The target is a DUF4352 domain-containing protein from Microbacteriaceae, and the sequence used here may be a single domain of it. The site of interest is a group of its surface loops, which offer a mixture of prolines, glycines, small polar side chains and aromatic rings. The binder is a nanobody of 112 residues. All structures and outcomes described here are computational predictions from a structural model, not experimental measurements.

The target sequence is: MVEATWGQVADLGNGVQATIADSKRLEVKAETPGETSGPAVALTVELTNKSQGSIDVGSPIVTLTDQAGVLGQPTTSSPFKPFTGSVAPGKSAAAVLVFLVPRSDAGPFKLSVTYAAGQPTALFSGTI

The starting nanobody is: EVQLVESGGGLVQAGGSLRLSCVASGINLRLWATAWYRQPPGNERDWVATIFAVNIKYADSVKGRFTVSRDNAKNTLYLQMNSLEPEDTATYYCWDKREDIWGQGTLVTVSS

The two are predicted to dock like this:
């Protein structure tokens, strides 16, 4: 477990680093059946490849919890943008991850980022 | 090249079960929302279920009878259909939100 606050860099193992580059509150409008419209938070997560080989960034597991341990519900509503593809040595990729949370939920929040099985989990904490 | 291929359809008696598969290539199903739809003969496509991350939602008409799962290693989405009724007769499609693409469909026929 690697602990950080928003904007700090967390080492995820094997030369992969993560940071929360941006956070904001918004209202989302669901356009996918089975997803819900409502108040949400958007978090920009940046992964940087400090290793000497390309890395696949399509697998990170990311969860958001509030102070009471309640999970934010992930959504593909705009501005959601997943990590895609591979990241060459020295390069970075960013994703915008969107979670439904009640407007009254002030946090603080924890964002858990696990890059790969068997590697450290980063736990980012902060308010949005 | 992105492609979705459904399989597993067939003829089954009412009360029976079938398991459908949707194999994806050119995309990772875990990255975006993926859904099952069905089109009954002579009707429009109806939404059946959506999966995104670990979150799964079902249409009321199938809740409790159908189960969606995903095998990330095989890049395959499954639909387990139990307690089938004649009204479940349809061509079943998988759909990927990222590319807005459909598979070719697999026909399920439920006889009374």
């Amino acid at each position: 477990m690697v602990e950080a606050t928003w904007g700090q860099v967390a080492d995820l193992g094997n030369g992969v680093q993560a940071t929360i580059a941006d956070s904001k509150r918004l209202e989302v409008k669901a356009e996918t059946p089975g997803e819900t419209s409502g108040p949400a938070v958007a978090l920009t997560v940046e992964l940087t490849n400090k290793s000497q080989g390309s890395i696949d960034v399509g697998s990170p597991i990311v969860t958001l919890t509030d102070q009471a341990g309640v999970l934010g519900q992930p959504t593909t509503s705009s501005p959601f943008k997943p990590f895609t593809g591979s990241v060459a040595p020295g390069k970075s990729a960013a994703a915008v991850l969107v979670f439904l949370v009640p407007r009254s939920d002030a946090g603080p929040f924890k964002l858990s980022v696990t890059y790969a099985a068997g590697q450290p989990t980063a736990l980012f904490s902060g308010t949005i | 090249e992105v492609q979705l291929v459904e399989s597993g359809g067939g003829l089954v008696q009412a009360g029976g079960s079938l398991r459908l598969s949707c194999v994806a290539s050119g995309i990772n199903l875990r990255l975006w929302a993926t859904a099952w739809y069905r089109q009954p003969p002579g009707n429009e496509r109806d939404w059946v279920a959506t999966i995104f991350a670990v979150n799964i939602k079902y249409a009321d008409s199938v809740k409790g009878r159908f189960t969606v799962s995903r095998d990330n290693a095989k890049n395959t989405l499954y639909l387990q259909m139990n307690s089938l009724e004649p009204e479940d007769t349809a061509t079943y499609y998988c759909w990927d939100k990222r590319e807005d693409i459909w598979g070719q469909g697999t026909l399920v026929t439920v006889s009374s």

Residues are numbered sequentially along each chain, without an antibody numbering scheme. Every substitution is made in the nanobody, and each variant is compared with the parent sequence, meaning the best design up to that point. At the outset, the model cannot place the nanobody on the target with confidence.

F52L replaces an aromatic ring in CDR2 with a smaller, branched side chain. With the starting complex unresolved, F52 has no contacts that can be assigned. The likely effect of F52L is that predicted binding gets weaker. The variant also lacks a reliable placement, so there is no structural explanation to offer, and F52 stays.

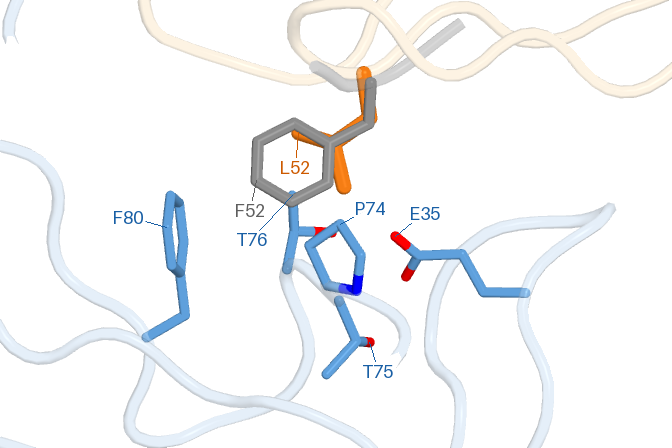
F52L is shown near target P74, T75, T76 and F80, with the old side chain in gray, the new one in orange and target residues in blue. Only one of the repeated predictions is pictured each time, with dashes for its possible hydrogen bonds; the text counts only contacts that most of the models share.

K97R exchanges one positive side chain for another in CDR3, where the partners of the lysine are likewise unknown. In the model, this variant behaves as an improved binder. A defined complex now appears, in which R97 forms a salt bridge with target E31, lies against and hydrogen bonds to target T32, and makes a hydrogen bond to the backbone of target T76. The flat guanidinium group of arginine can donate hydrogen bonds in several directions, which probably lets it join two target loops in a way that lysine cannot. K97R enters the parent sequence.

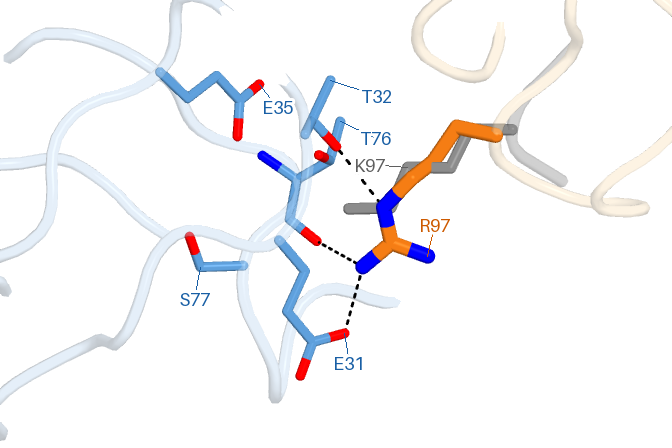
K97R is shown with target E31, T32, E35, T76 and S77.

R30D reverses a charge in CDR1, where the arginine donates a hydrogen bond to the backbone of target G58. The prediction is for greatly weakened binding relative to the parent sequence. The complex is no longer well defined. Aspartate is short and cannot donate to a backbone carbonyl, and its negative charge may also be unwelcome near target D56. R30 is retained.

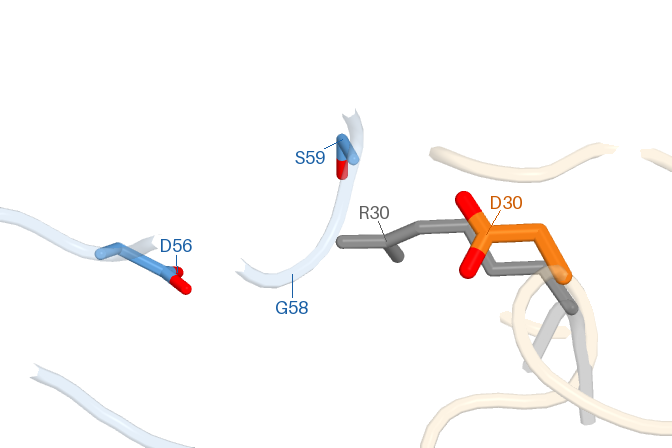
R30D is shown with target D56, G58 and S59.

N55K lengthens a CDR2 side chain and gives it a positive charge. In the parent sequence, N55 rests against target P74. If N55K is made, binding to the target is expected to be much poorer. The model finds no convincing arrangement of the two proteins. A proline ring offers nothing to compensate a charge, so lysine may be costly to bury there, and the substitution is dropped.

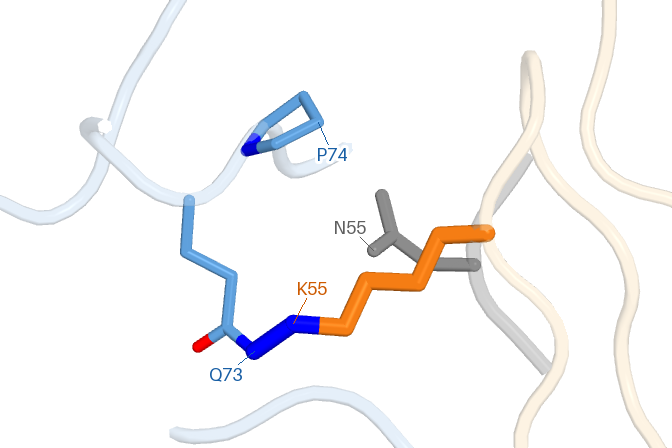
N55K is shown with target Q73 and P74.

L31Y puts a larger, aromatic residue in CDR1, where leucine only grazes target G58, F80, P82 and F83. It leaves the predicted hold on the target about as it was. The tyrosine lies against target G58, P82 and T84 and hydrogen bonds to the backbone of target G85. Why these closer contacts bring no clear gain is not evident, although a new hydrogen bond often does little more than replace one made to water. The parent sequence keeps L31.

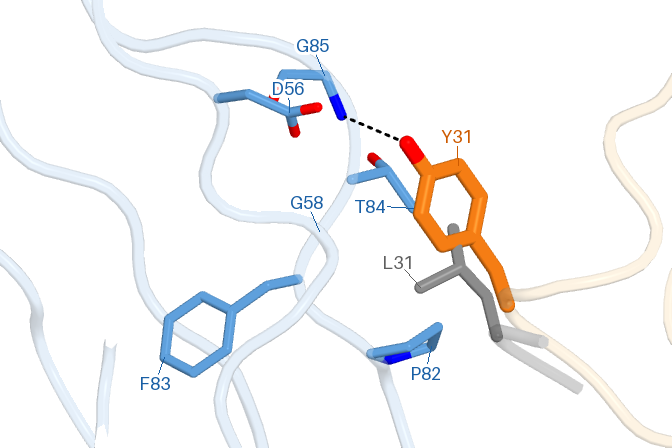
L31Y is shown with target G58, P82, F83, T84 and G85.

R97S shortens the CDR3 residue that contacts target E31, T32 and T76 to a small hydroxyl side chain. The predicted effect is that binding gets far weaker. The nanobody loses its defined position on the target. Serine can form hydrogen bonds, but it has no charge and presumably cannot reach the partners of the arginine, so R97 stays.

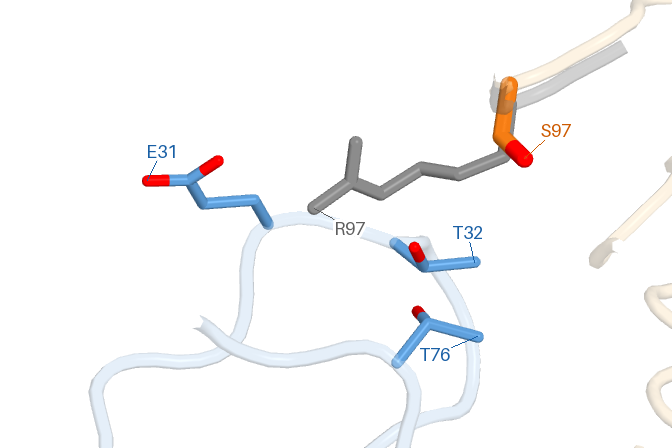
R97S is overlaid on the earlier design's pose, with target E31, T32 and T76.

R97N offers the same partners, target E31, T32 and T76, a neutral amide of intermediate length. Variant R97N behaves in the model as a severely compromised binder. Again no dependable complex emerges. Lysine supplies charge and length, while serine and asparagine supply polar groups, yet none gives a defined complex. The position therefore seems to need the combination of reach and hydrogen-bonding geometry found in arginine, which is kept.

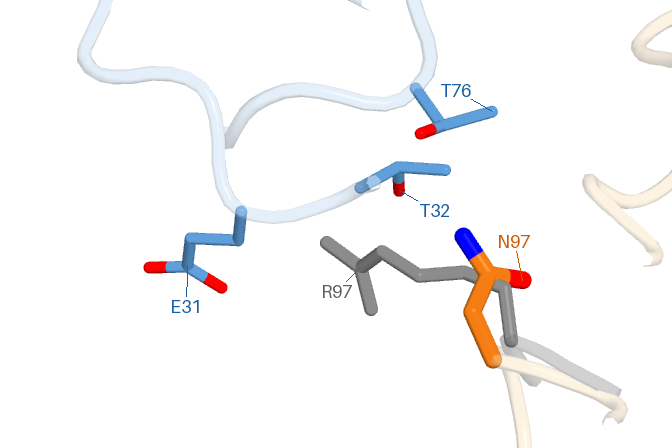
R97N is overlaid on the earlier design's pose, with target E31, T32 and T76.

W95Y exchanges one aromatic residue for another in CDR3, where the tryptophan presses against target P33. Binding is predicted to be sharply weakened relative to the parent sequence. The placement of the variant is uncertain. Proline rings associate well with aromatic faces, and the broad indole of tryptophan may cover P33 in a way that the single ring of tyrosine cannot. W95 remains.

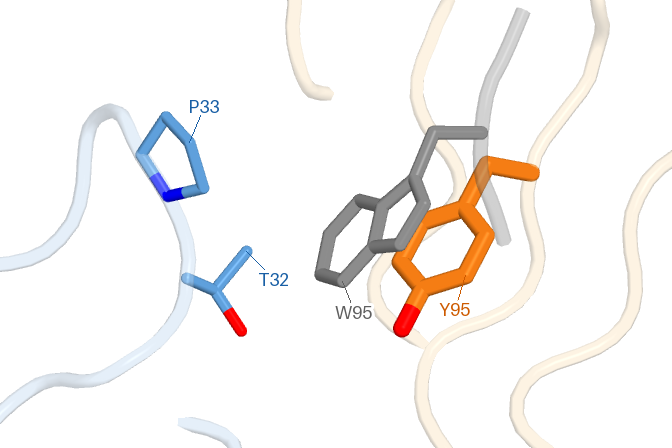
W95Y is shown with target T32 and P33.

A33Q introduces a longer, polar side chain in CDR1, where alanine makes only light contact with target T32 and T76. If this substitution is made, binding is expected to be far poorer. The model cannot settle on a complex. One plausible reading is that the alanine occupies a confined space between two target loops, which suits neither the bulk nor the polarity of glutamine. A33 is left in place.

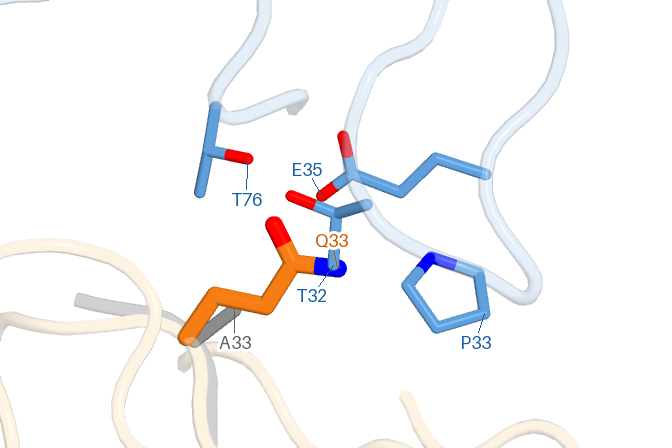
A33Q is overlaid on the earlier design's pose, with target T32, P33, E35 and T76.

K57Y replaces a flexible, charged CDR2 residue that lies against target G34 with an aromatic one. It leaves the predicted hold on the target tighter. Y57 covers both target G34 and E35 and hydrogen bonds to target Q73, although the nanobody's R97 gives up its bond to the backbone of target T76. Glycine leaves the main chain exposed, and a flat ring probably fits well over it while directing its hydroxyl toward the neighboring loop. K57Y joins K97R in the parent sequence.

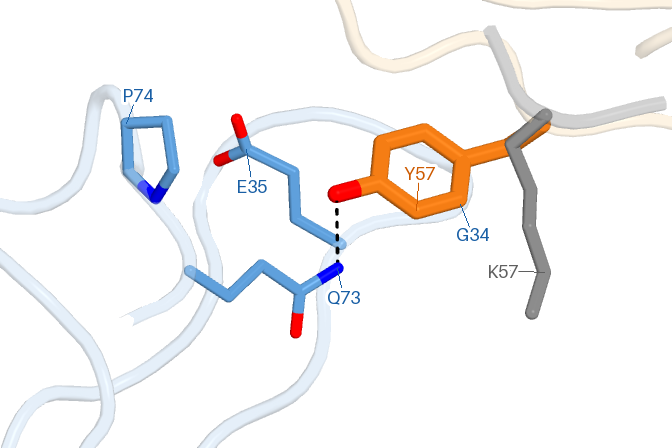
K57Y is shown with target G34, E35, Q73 and P74.

F52I places a β-branched aliphatic residue in CDR2. In the present parent sequence, the F52 ring sits against target P74, T75, T76 and F80. The modelled variant behaves as a badly compromised binder. It has no trustworthy placement on the target. Isoleucine preserves hydrophobicity, but it probably cannot span the surface that the flat ring covers, and F52 is retained.

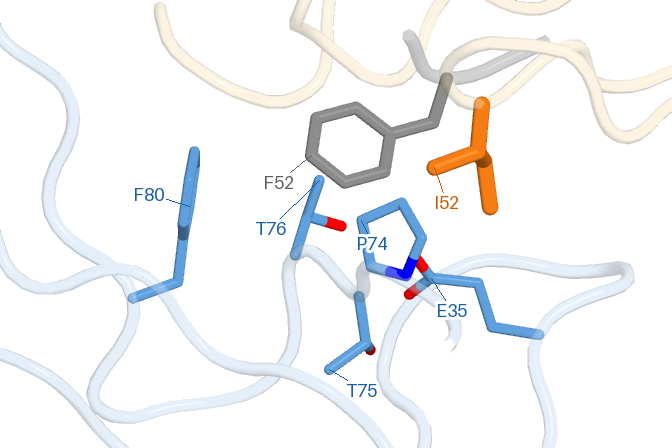
F52I is shown with target P74, T75, T76 and F80.

F52L now returns in a background containing R97 and Y57, where the phenylalanine has defined contacts with target P74, T75, T76 and F80. The prediction is for much weaker binding than that of the parent sequence. The defined complex is lost, as with isoleucine. Moving the branch point makes no apparent difference, which suggests that the size and aromatic face of the ring are what matter. F52 again stays.

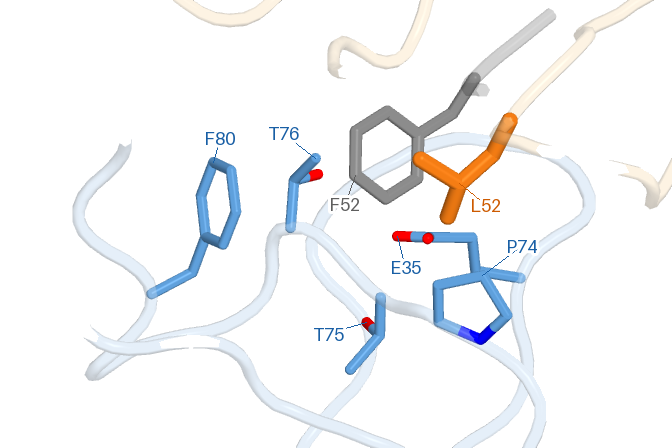
F52L is shown in this background with target E35, P74, T75, T76 and F80.

Y57R restores a positive charge at the CDR2 position where tyrosine covers target G34 and E35 and bonds to target Q73. If Y57R is made, binding is expected to be poorer. The arginine still contacts target G34 and hydrogen bonds to target Q73, and the nanobody's R97 regains its bond to the backbone of target T76. However, the packing against target E35 disappears, and no salt bridge replaces it. Coverage of this loop by a rigid ring appears to be worth more than the added polar contact, so Y57 is kept.

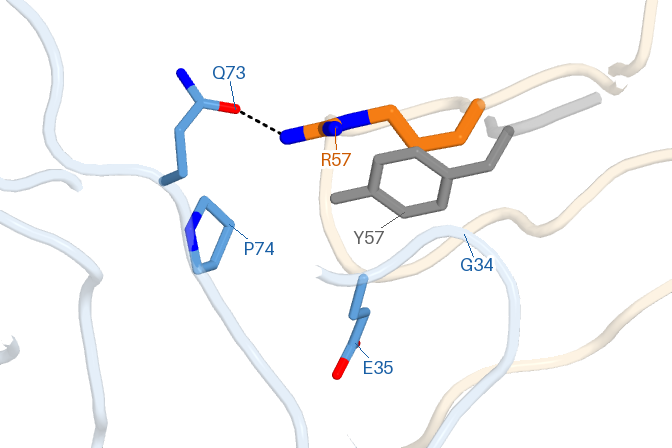
Y57R is shown with target G34, E35, Q73 and P74.

F52P substitutes proline for the CDR2 ring that rests on target P74, T75, T76 and F80. It leaves the predicted hold on the target far looser. No reliable complex is found. Like leucine and isoleucine, proline lacks the aromatic surface, and it may additionally distort CDR2 by restricting the backbone. The parent sequence is unchanged.

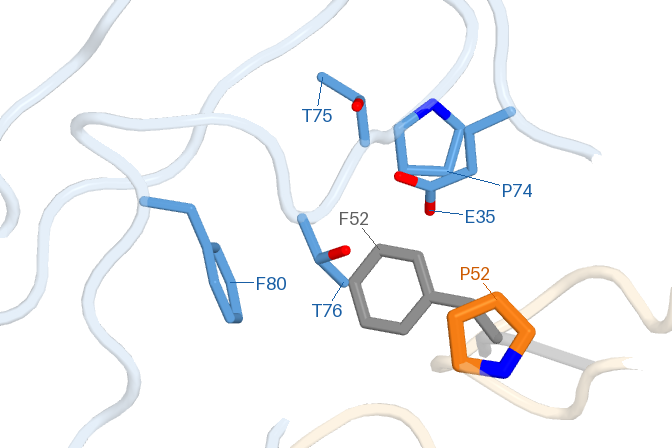
F52P is shown with target P74, T75, T76 and F80.

A53Q extends a CDR2 side chain that only just reaches target P74. The predicted effect of A53Q is that binding gets stronger. Q53 now lies properly against the proline, with no new hydrogen bond apparent. Its methylene groups probably provide the packing while the amide remains accessible to water. A53Q is carried forward with K97R and K57Y.

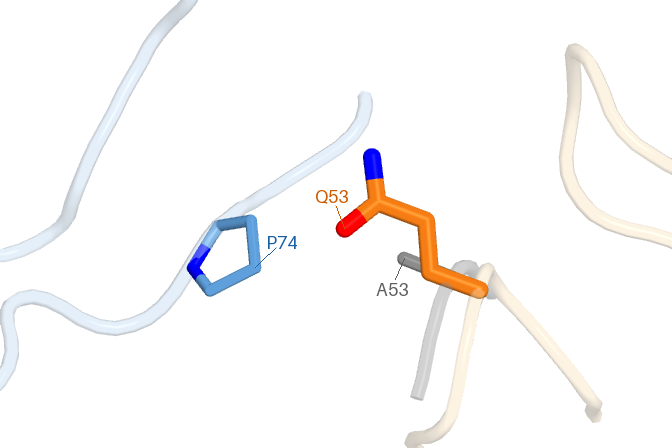
A53Q is shown with target P74.

R30K changes the shape of a CDR1 side chain while conserving its charge. In this parent sequence, R30 hydrogen bonds to the backbone of target G58 and rests against target S59. Variant R30K behaves in the model as a binder roughly equivalent to the parent. The lysine makes a hydrogen bond to target S59 instead. Together with the aspartate result, this suggests that a long, positive donor is sufficient here and that its exact partner can vary. With no clear gain, R30 stays.

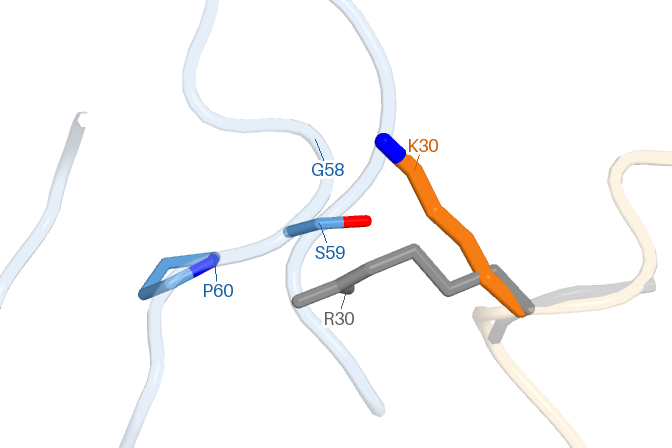
R30K is shown with target G58, S59 and P60.

Y57R is next made in the background containing Q53, where tyrosine still contacts target G34, E35 and Q73. Binding is predicted to be weakened relative to the parent sequence. This time the arginine lies against target G34 and hydrogen bonds to its backbone, losing the contacts with both E35 and Q73. The hydrogen bonds differ between the two backgrounds, but the loss of packing on target E35 is common to both and is a plausible cause. Y57 is retained.

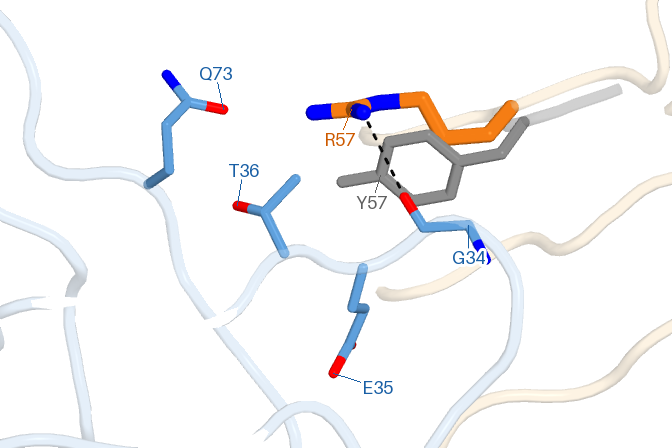
Y57R is shown in this background with target G34, E35, T36 and Q73.

N55L replaces a CDR2 amide with a nonpolar side chain of similar size. At this stage, N55 only brushes target Q73 and P74. If N55L is made, binding to the target is expected to be better. L55 settles against target P74, which the nanobody's F52 and Q53 also contact. The order of leucine over asparagine, and earlier of asparagine over lysine, fits a position that favors nonpolar contact with the proline. N55L enters the parent sequence.

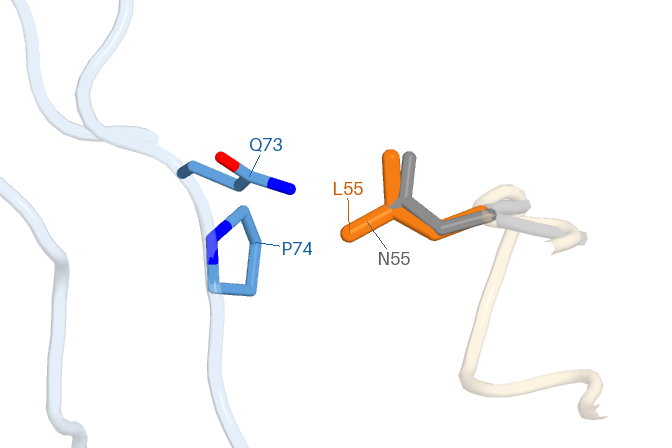
N55L is shown with target Q73 and P74.

A33S adds a hydroxyl to the CDR1 alanine that lightly touches target T32 and T76. It leaves the predicted hold on the target much looser. Yet the serine hydrogen bonds to both threonines, and the nanobody's T50 gains contact with target T32, so the contacts do not explain the result. Since glutamine also fares badly, this position may tolerate little added size or polarity. A33 is kept.

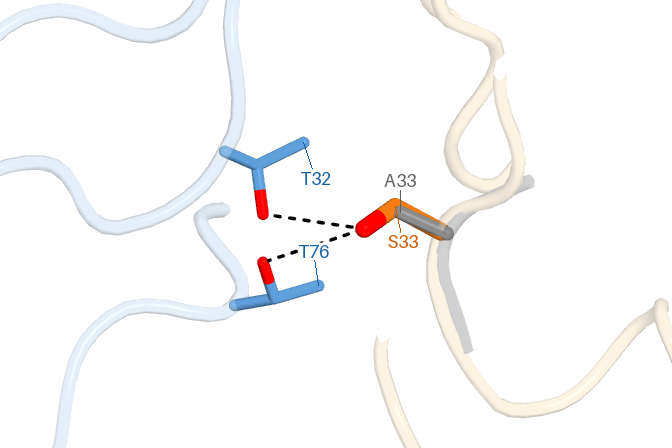
A33S is shown with target T32 and T76.

The best design overall is K97R+K57Y+A53Q+N55L. It is predicted to bind far better than the starting nanobody, although confidence in its modelled interface is only moderate.

Its sequence is: EVQLVESGGGLVQAGGSLRLSCVASGINLRLWATAWYRQPPGNERDWVATIFQVLIYYADSVKGRFTVSRDNAKNTLYLQMNSLEPEDTATYYCWDRREDIWGQGTLVTVSS

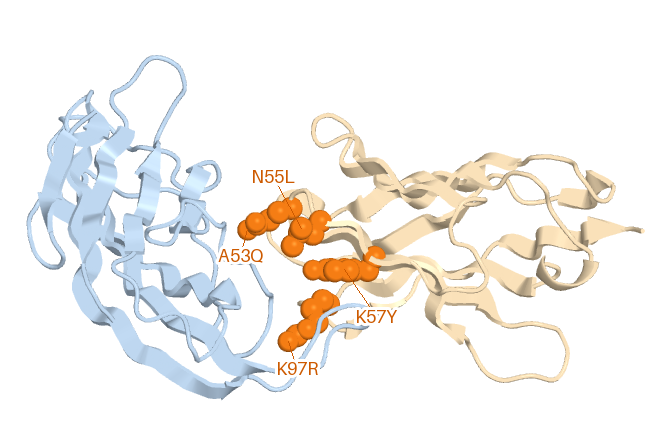
The final complex is shown with the target in pale blue, the nanobody in pale orange and the side chains that differ from the start as orange spheres.

The predictions favor a binder that covers the target's exposed prolines and loop backbone with aromatic and nonpolar side chains. On the target loop from T32 to E35, the nanobody's W95 and framework W47 contact P33, T50 hydrogen bonds to the backbone of that proline, and Y57 covers G34 and E35 while reaching Q73. Nanobody position 97 calls for arginine, whose packing and hydrogen bond with target T32 persist in the final model, although the earlier salt bridge to target E31 does not.

Around target P74, the favored nanobody residues are phenylalanine at 52, which also spans target T75, T76 and F80, glutamine at 53 and leucine at 55. In CDR1, W32 rests on target F80 and P82, position 31 accepts leucine or tyrosine, and position 30 accepts arginine or lysine beside target G58 and S59.

The changes the predictions disfavor in the nanobody are loss of the aromatic ring at 52, a smaller ring at 95, lysine or short polar residues at 97, aspartate at 30, positive charge at 55 or 57, and a polar replacement for A33, even one that appears to add hydrogen bonds.